User: What chemical problem does this site on the ChrR-like cupin domain-containing protein from Gammaproteobacteria pose for a minibinder?

Target sequence: MTTYEFDYYAVNWQQLTDFNNFYYYIFDVDETHQLVDVIFHFLPHTPIVLHRHCAINHTFVIHGEHRIYYPNGELKEIRPTGSYTISQPDDSPHRECGGDDGTIVLFNIRGTRGVMYEIMDDDGTVIAEFDMAAFKELFKLQEIGTVLTD

Starting binder: MPSRRRRRRRFFRRFLRRLKRAIRIIKRALKRRRINKAASEYIQALLKRAEKMIDELGNAKDEKKIKKLAPKIRFFWILMAALLRKIERQARR

Computed backbone of the complex, before any changes:
Amino acid sequence: MTTYEFDYYAVNWQQLTDFNNFYYYIFDVDETHQLVDVIFHFLPHTPIVLHRHCAINHTFVIHGEHRIYYPNGELKEIRPTGSYTISQPDDSPHRECGGDDGTIVLFNIRGTRGVMYEIMDDDGTVIAEFDMAAFKELFKLQEIGTVLTD
Amino acid sequence: MPSRRRRRRRFFRRFLRRLKRAIRIIKRALKRRRINKAASEYIQALLKRAEKMIDELGNAKDEKKIKKLAPKIRFFWILMAALLRKIERQARR
């Protein structure tokens, strides 16, 4: 019996300096329809920086389990492989990570205006904001590929 | 005791030094290494934007203008730092 197997090494994973607990890859940034399609690799049991989403987010768990935590560290939700979730914008920040095998999660972010994500430090201070323009710039950086050829 | 205005100015000058250092490292790599064409074009444009931002912050006297630029600065640094990391990783090979 043959089963589908996600090929982690086929993806040109990206990582931002100072954001060490996850990797991402942007499939598309559609300014006309205000859509961003991006996959994330969240490490096992290593919650990422506190953040709040400001746009509707459709989420599909490709691999592992997706764990969501309240700001105080209490587990809020576990989303197993194959889960599909529609999240509305809310005021409450959270953290997330993978289970024992980490997780690969597809996010379809539906921006209507303004900020899509607010990233916070441990004190709750906003350290970054991601909007459509930000994802465009990250996509450009991703698509230049390998810089050095020597 | 330094005022809040002076503490904010010190913070931004420290940030500008970090940005200038990143620019020097990237320019050195462009000069000494072989760079793919698309990356070279992207990096040159990014360096122009960085140098413009340095000029704007270095000449900014208006507290309101400095506060308005801060979100742009934070995101722009994220881009520059990620590019620098990408170059440094590739240089180790």
């Amino acid at each position: 019996m043959t089963t589908y197997e996600f090929d982690y090494y086929a993806v040109n994973w990206q990582q931002l300096t100072d954001f060490n607990n996850f990797y991402y890859y942007i499939f598309d940034v559609d300014e006309t329809h205000q859509l961003v399609d991006v996959i994330f690799h969240f490490l096992p049991h290593t919650p990422i920086v506190l953040h709040r989403h400001c746009a509707i987010n459709h989420t599909f768990v490709i691999h592992g389990e997706h764990r969501i935590y309240y700001p105080n560290g209490e587990l809020k939700e576990i989303r197993p492989t194959g889960s599909y979730t529609i999240s509305q914008p809310d005021d409450s920040p959270h953290r997330e990570c993978g289970g024992d095998d980490g997780t690969i999660v597809l996010f379809n972010i539906r921006g209507t205006r303004g900020v899509m994500y607010e990233i916070m430090d441990d004190d709750g201070t906003v350290i970054a904001e991601f909007d459509m323009a930000a994802f465009k710039e990250l996509f450009k950086l991703q698509e230049i590929g390998t810089v050095l050829t020597d | 005791m330094p005022s809040r205005r002076r503490r904010r100015r010190r913070f931004f000058r420290r940030f500008l030094r970090r940005l200038k250092r990143a620019i020097r490292i990237i320019k050195r790599a462009l000069k000494r290494r072989r760079i793919n064409k698309a990356a070279s074009e992207y990096i040159q444009a990014l360096l122009k934007r960085a140098e413009k931002m340095i000029d704007e912050l270095g000449n900014a006297k208006d507290e309101k203008k400095i506060k308005k630029l801060a979100p742009k600065i934070r995101f722009f640094w994220i881009l520059m730092a990620a590019l620098l990391r990408k170059i440094e990783r590739q240089a180790r090979r």

Reply: The site mixes nonpolar side chains, acidic groups and exposed backbone, so a binder must cover greasy patches while giving polar atoms partners. It spans a target helix (A134 to I144), a strand (I127 to F130), a loop (Q15 to N20) and the tail (G145 to D150). All structures and outcomes here are computed, not measured. The starting binder is the first working design.

User: Does the binder variant A82→K show enhanced predicted affinity over the working design?

Reply: No, diminished. A82, in the binder's third helix, only grazes target L16, T17 and L141. Lysine reaches target Q14 and L141 and hydrogen-bonds to Q14 and the Q15 backbone, but binder A81 loses its backbone hydrogen bond to T17. The long, charged side chain probably crowds this spot, so alanine stays.

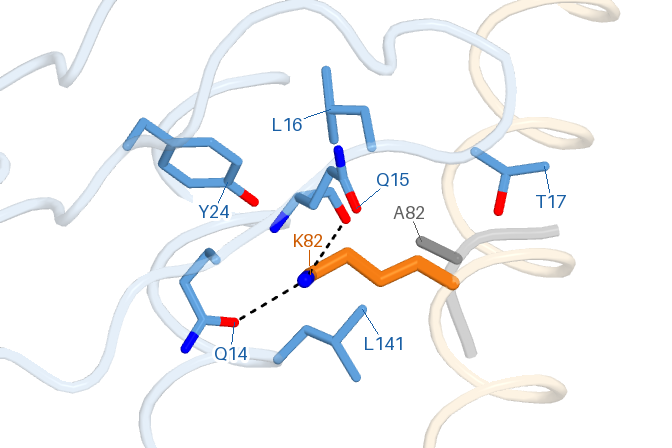
A82→K near target Q14, Q15, L16, T17 and L141, with the old side chain gray, the new one orange and target residues blue. The close-ups each come from a single predicted structure, whose polar contacts are dashed; only those that persist from model to model count as bonds in the text.

User: Can Q90→F be expected to out-bind the working design?

Reply: No, it falls far short. Binder Q90, late in the third helix, lies along target T146, V147 and L148 and hydrogen-bonds to the backbone of the latter two. Phenylalanine keeps only the L148 contact, and binder R34 loses backbone hydrogen bonds to the tail. A ring has no way to pair with backbone as an amide does, which likely explains the drop.

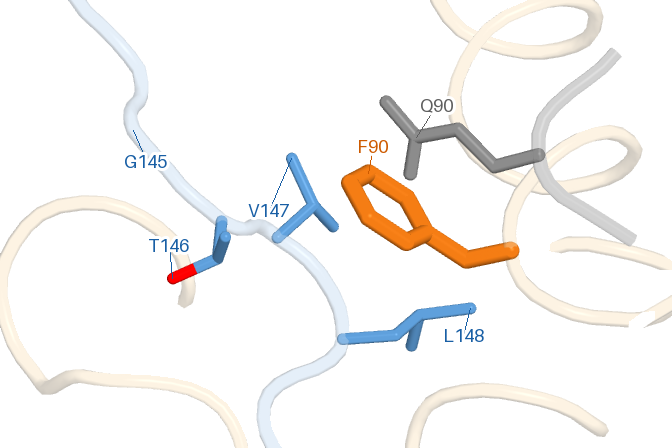
Q90→F beside target G145 to L148.

User: What is the predicted binding consequence of R33→L with A81→S?

Reply: Decline. Leucine in the binder's loop still touches target L148 but gives up arginine's salt bridge to D150, and neighbouring R34 lets go of D150 too. Serine at binder position 81 meets target T17 just as alanine does. The lost charge pair is the likelier cause, though neither replacement is isolated.

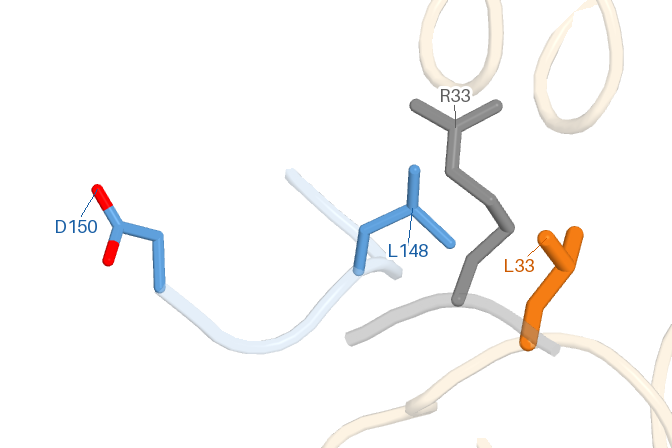
R33→L with target L148 and D150.

User: Is modelled complex formation favoured or disfavoured by I35→V?

Reply: Neither; it is about the same. Both branched, nonpolar side chains rest against target V147 from the binder's loop, and in the variant binder I43 also reaches V147. Isoleucine's extra carbon seems dispensable, but with no gain the working design keeps I35.

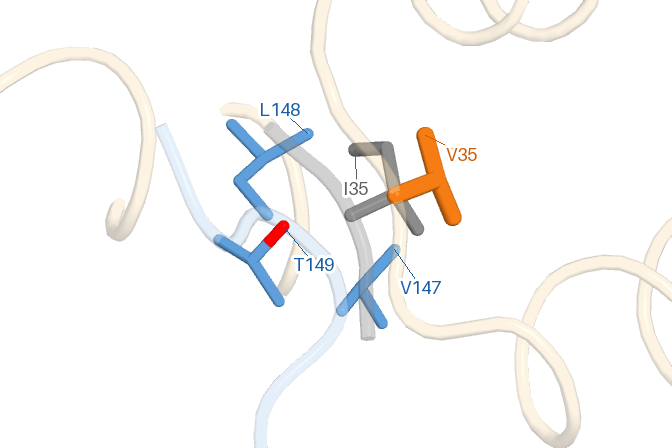
I35→V next to target V147, L148 and T149.

User: Does R33→L with L83→V enhance predicted affinity?

Reply: No, it is greatly diminished. The binder's loop again loses target D150. In the third helix, valine still touches target L141, as leucine does, but it is shorter and less suited to a helix. The fall is steeper than when R33→L accompanies A81→S, which suggests an added cost at position 83.

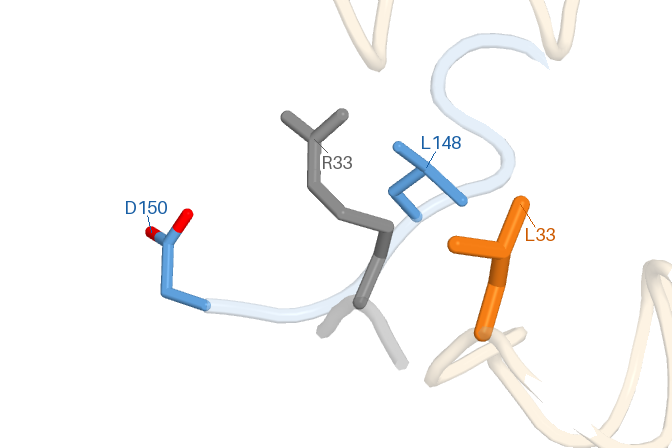
R33→L shown against target L148 and D150.

User: Can P71→L with R74→N out-bind the working design in the predictions?

Reply: Yes, it can. Binder P71 has no lasting target contact, whereas leucine lies against V126, I127 and E129, along the target's strand. Binder R74 merely touches I127; asparagine also hydrogen-bonds to its backbone. Nonpolar cover and a short amide plausibly suit an exposed strand, and removing proline may steady the third helix. The credit cannot be divided, and both replacements enter the working design.

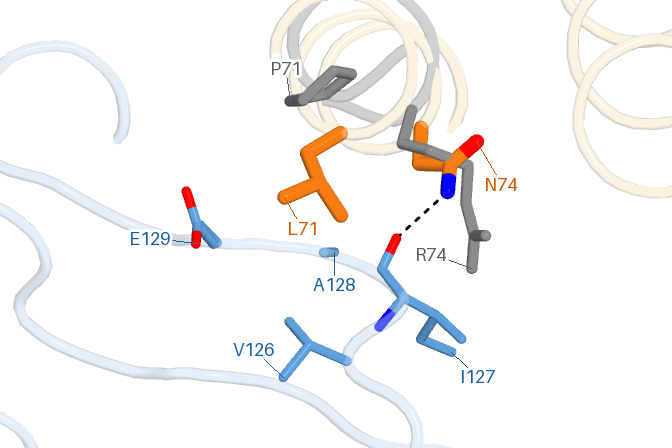
P71→L and R74→N along target V126 to E129.

User: What verdict describes the predicted effect of I35→V with L83→N on binding?

Reply: Decline, and a large one. Binder I35 and L83 normally meet target V147 and L141, but this variant cannot be placed reliably on the target, so its contacts are unknown. Since I35→V alone makes little difference earlier, suspicion falls on the polar asparagine facing nonpolar L141.

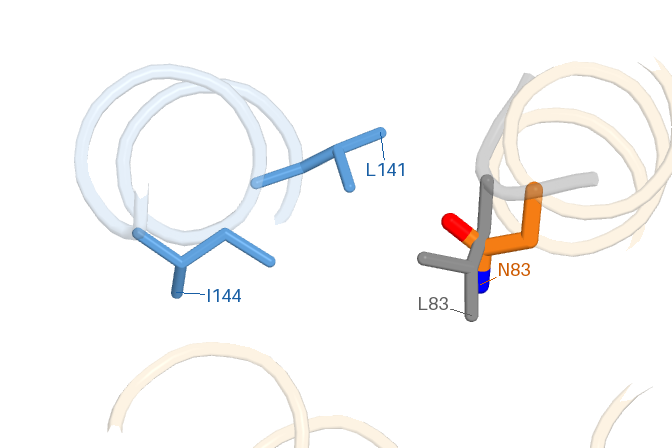
L83→N near target L141 and I144, with the variant overlaid on the working design's pose.

User: Do the predictions favour or disfavour complex formation with L46→Y and Q90→S?

Reply: They strongly disfavour it. L46, in the binder's second helix, brushes target E137, while tyrosine finds no persistent partner. Serine at 90 keeps the hydrogen bond to the target V147 backbone but loses the one to L148 and the contact with T146. The binder's R33–D150 salt bridge with the tail also disappears. Serine may be too short, although tyrosine could share the blame.

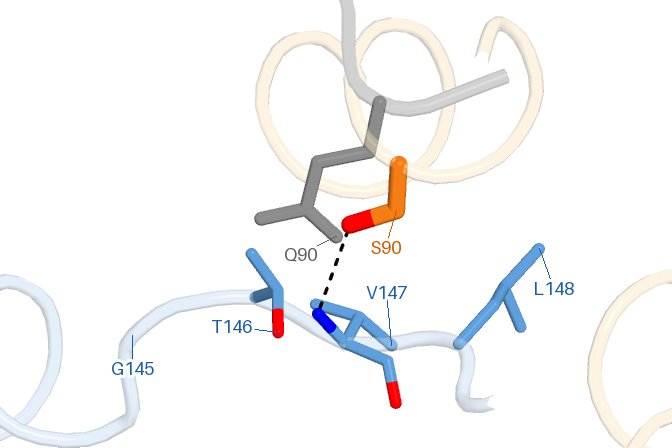
Q90→S facing target G145 to L148.

User: Does F75→Y show enhanced computed affinity?

Reply: No, it is sharply diminished. Binder F75 sits among target F130, A134, E137 and L138, where strand meets helix. Tyrosine hydrogen-bonds to the A134 backbone and keeps F130, but loses E137 and L138. Its hydroxyl apparently displaces the ring from a snug, largely nonpolar pocket, and new polar contacts from the binder's first helix do not compensate.

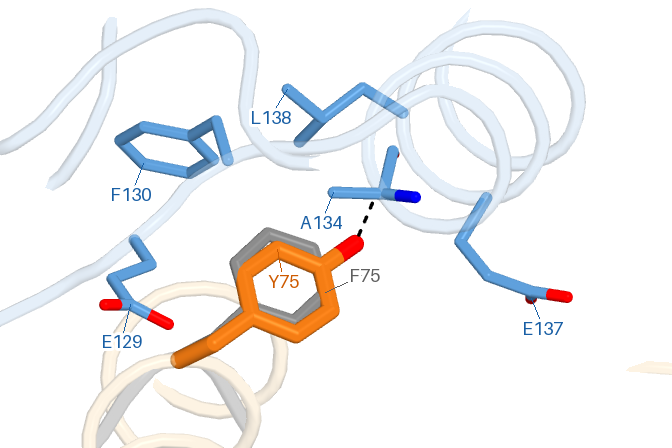
F75→Y among target E129, F130, A134, E137 and L138.

User: Is A39→Y predicted to out-bind the working design?

Reply: No, it falls well short. A39, in the binder's second helix, fits against target I144 and V147. Tyrosine retains only I144, and binder R33 and R34 lose their salt bridge and backbone hydrogen bond to D150, respectively. The bulky ring probably pushes the tail away from the binder's loop.

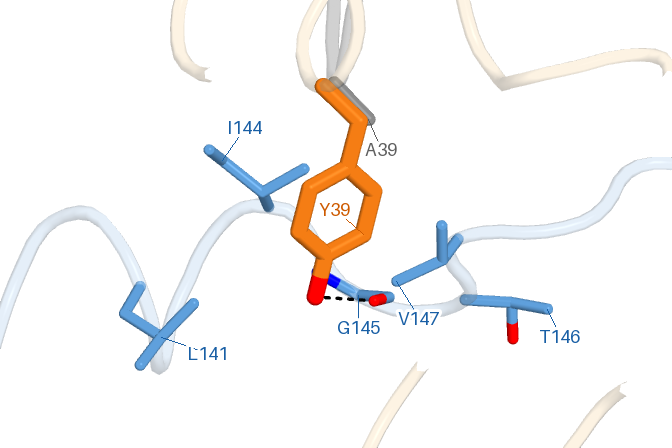
A39→Y with target L141 and I144 to V147.

User: What is the modelled binding consequence of L71→E with L79→F?

Reply: Decline, by a wide margin. Glutamate at binder position 71 abandons leucine's strand contacts, perhaps repelled by target E129. At 79, leucine touches target E137 and L141, while phenylalanine shifts to A134, E137 and L138. Binder F75 loses F130, E137 and L138, so the rings seem to compete for one pocket. Either replacement could be costly.

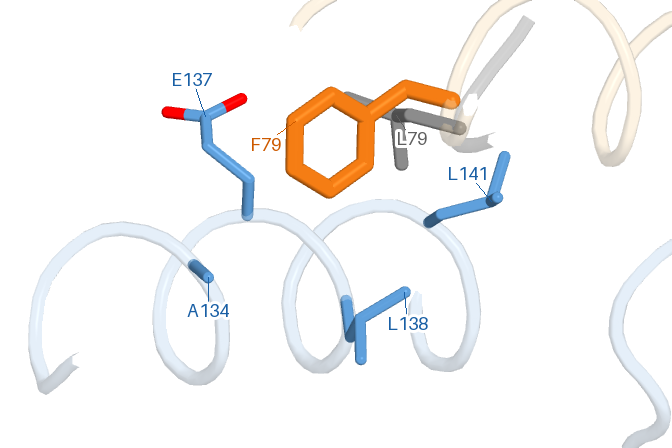
L79→F against target A134, E137, L138 and L141.

User: Is the predicted complex favoured or disfavoured by R33→M with R34→E?

Reply: Disfavoured. Methionine keeps target L148 but cannot form arginine's salt bridge to D150. Glutamate preserves the backbone pairing with target T149, yet loses R34's contacts with D150. Binder N36 gains hydrogen bonds to the tail's backbone, but these apparently cannot offset making the loop less positive beside an acidic chain end.

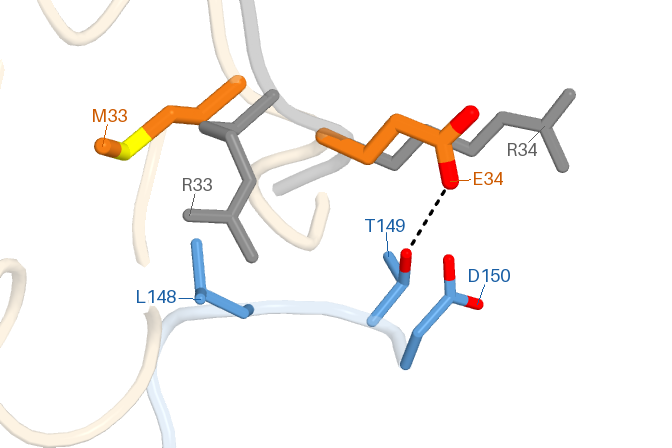
R33→M and R34→E alongside target L148, T149 and D150.

User: Does L46→A give enhanced affinity in the predictions?

Reply: No, diminished. Binder L46 makes only glancing contact with target E137, and alanine has no regular contact at all. So small a change at the interface hardly explains the result; leucine may help support the binder's own helices.

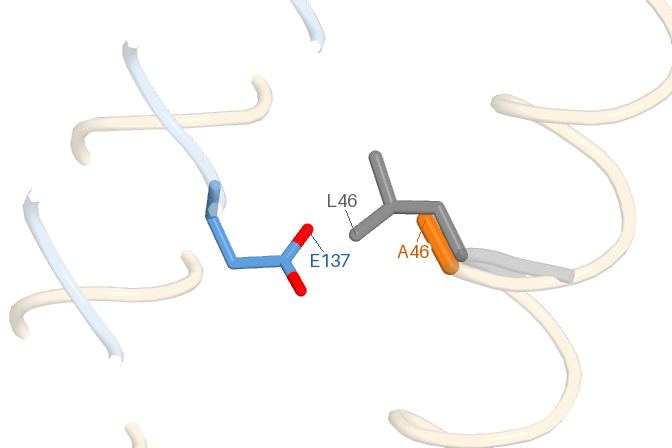
L46→A near target E137.

User: Can R49→K out-bind the working design, as modelled?

Reply: Yes, it can. From the binder's second helix, both arginine and lysine form a salt bridge with target E137. Lysine also lies near the like charge of target K140, which would ordinarily be a drawback, so the contacts leave the gain unexplained. K49 joins the working design.

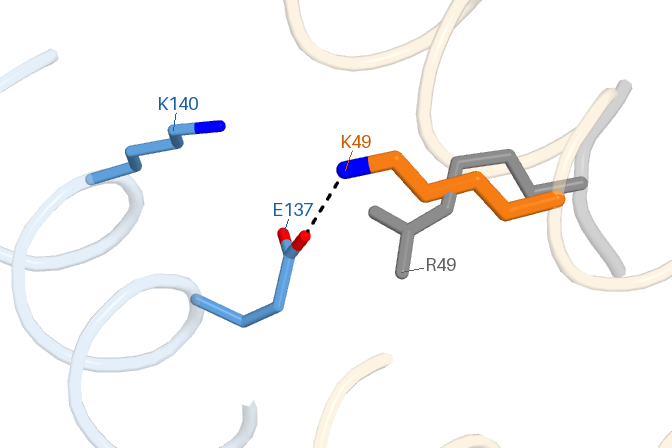
R49→K with target E137 and K140.

User: Which verdict sums up the predicted binding consequence of K86→F?

Reply: Decline, a severe one. K86, in the binder's third helix, runs along target G145 and V147 and hydrogen-bonds to the G145 backbone. With phenylalanine, no dependable bound arrangement emerges. A rigid ring presumably cannot replace a flexible chain whose polar tip meets the start of the tail.

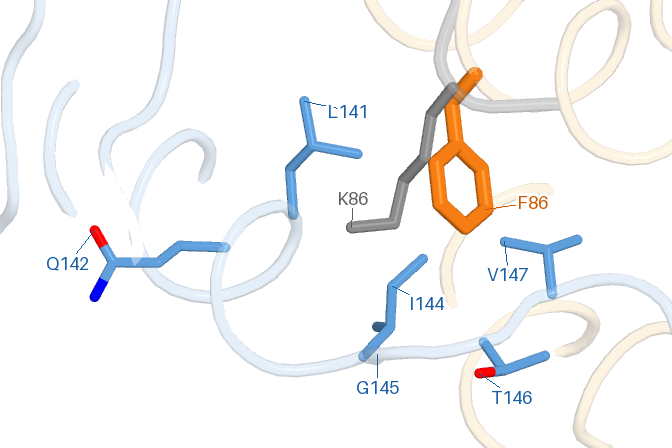
K86→F near target L141, Q142 and I144 to V147, with the variant superimposed on the working design's pose.

User: Is computed complex formation favoured or disfavoured by Y42→F with Q90→Y?

Reply: Heavily disfavoured. At binder position 42, phenylalanine keeps tyrosine's contacts with target K140, L141 and I144. Tyrosine at 90 trades glutamine's hydrogen bonds to the V147 and L148 backbone for ones farther along the target, at T149 and D150. Binder F15, F75 and L79 also shed contacts. Given Q90→F, position 90 is the likelier cause, though this pair cannot prove it.

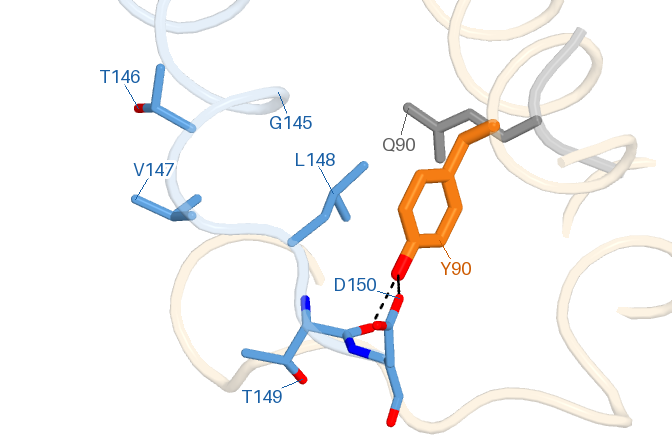
Q90→Y along target G145 to D150.

User: Does L71→K show enhanced predicted affinity over the working design?

Reply: No, diminished. Lysine keeps target V126 and forms a salt bridge with E129, but loses I127. Binder F15 also loses I127, and binder K68 gives up its own salt bridge to E129. The charge pair is thus only exchanged, seemingly at the price of nonpolar cover, and leucine stays.

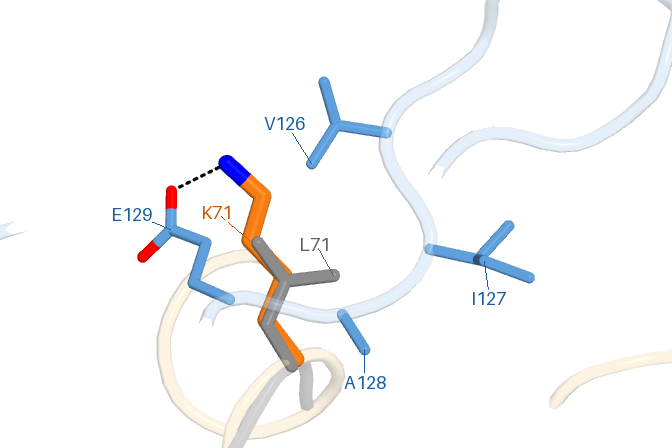
L71→K beside target V126 to E129.

User: Which design comes out best overall?

Reply: The one carrying R49→K, P71→L and R74→N. It is predicted to bind better than the starting binder, with a confidently modelled interface.

Final binder: MPSRRRRRRRFFRRFLRRLKRAIRIIKRALKRRRINKAASEYIQALLKKAEKMIDELGNAKDEKKIKKLALKINFFWILMAALLRKIERQARR

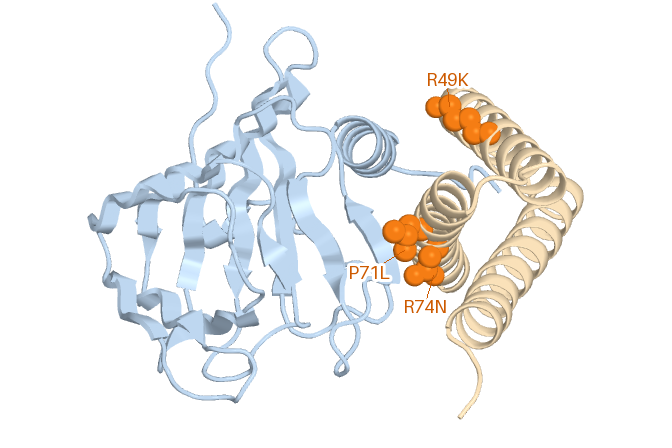
The whole final complex, with the target pale blue, the binder pale orange and side chains that differ from the start as orange spheres.

User: What does this target want from a binder?

Reply: The predictions favour a nonpolar centre with well-placed polar groups around it. Binder F75 fills the pocket by target F130 and L138, leucines at 79 and 83 cover L141, and Y42 lies against the same target helix. Along the target's strand they favour leucine at 71, together with asparagine at 74 for the I127 backbone. Opposite target E137, lysine at 49 is preferred to arginine.

For the target's tail, they favour K86 and Q90 as backbone partners, an arginine-bearing loop at 33 and 34 beside D150, and isoleucine or valine at 35 against V147. Positions 39 and 82 do best as small alanines, and 46 as leucine.

They argue against rings at 39, 86 or 90, a hydroxyl on the ring at 75 and charge at 71. Less certainly, because those replacements come in pairs, they also discourage a ring at 79, a shorter or polar side chain at 83 and removal of the loop's positive charge.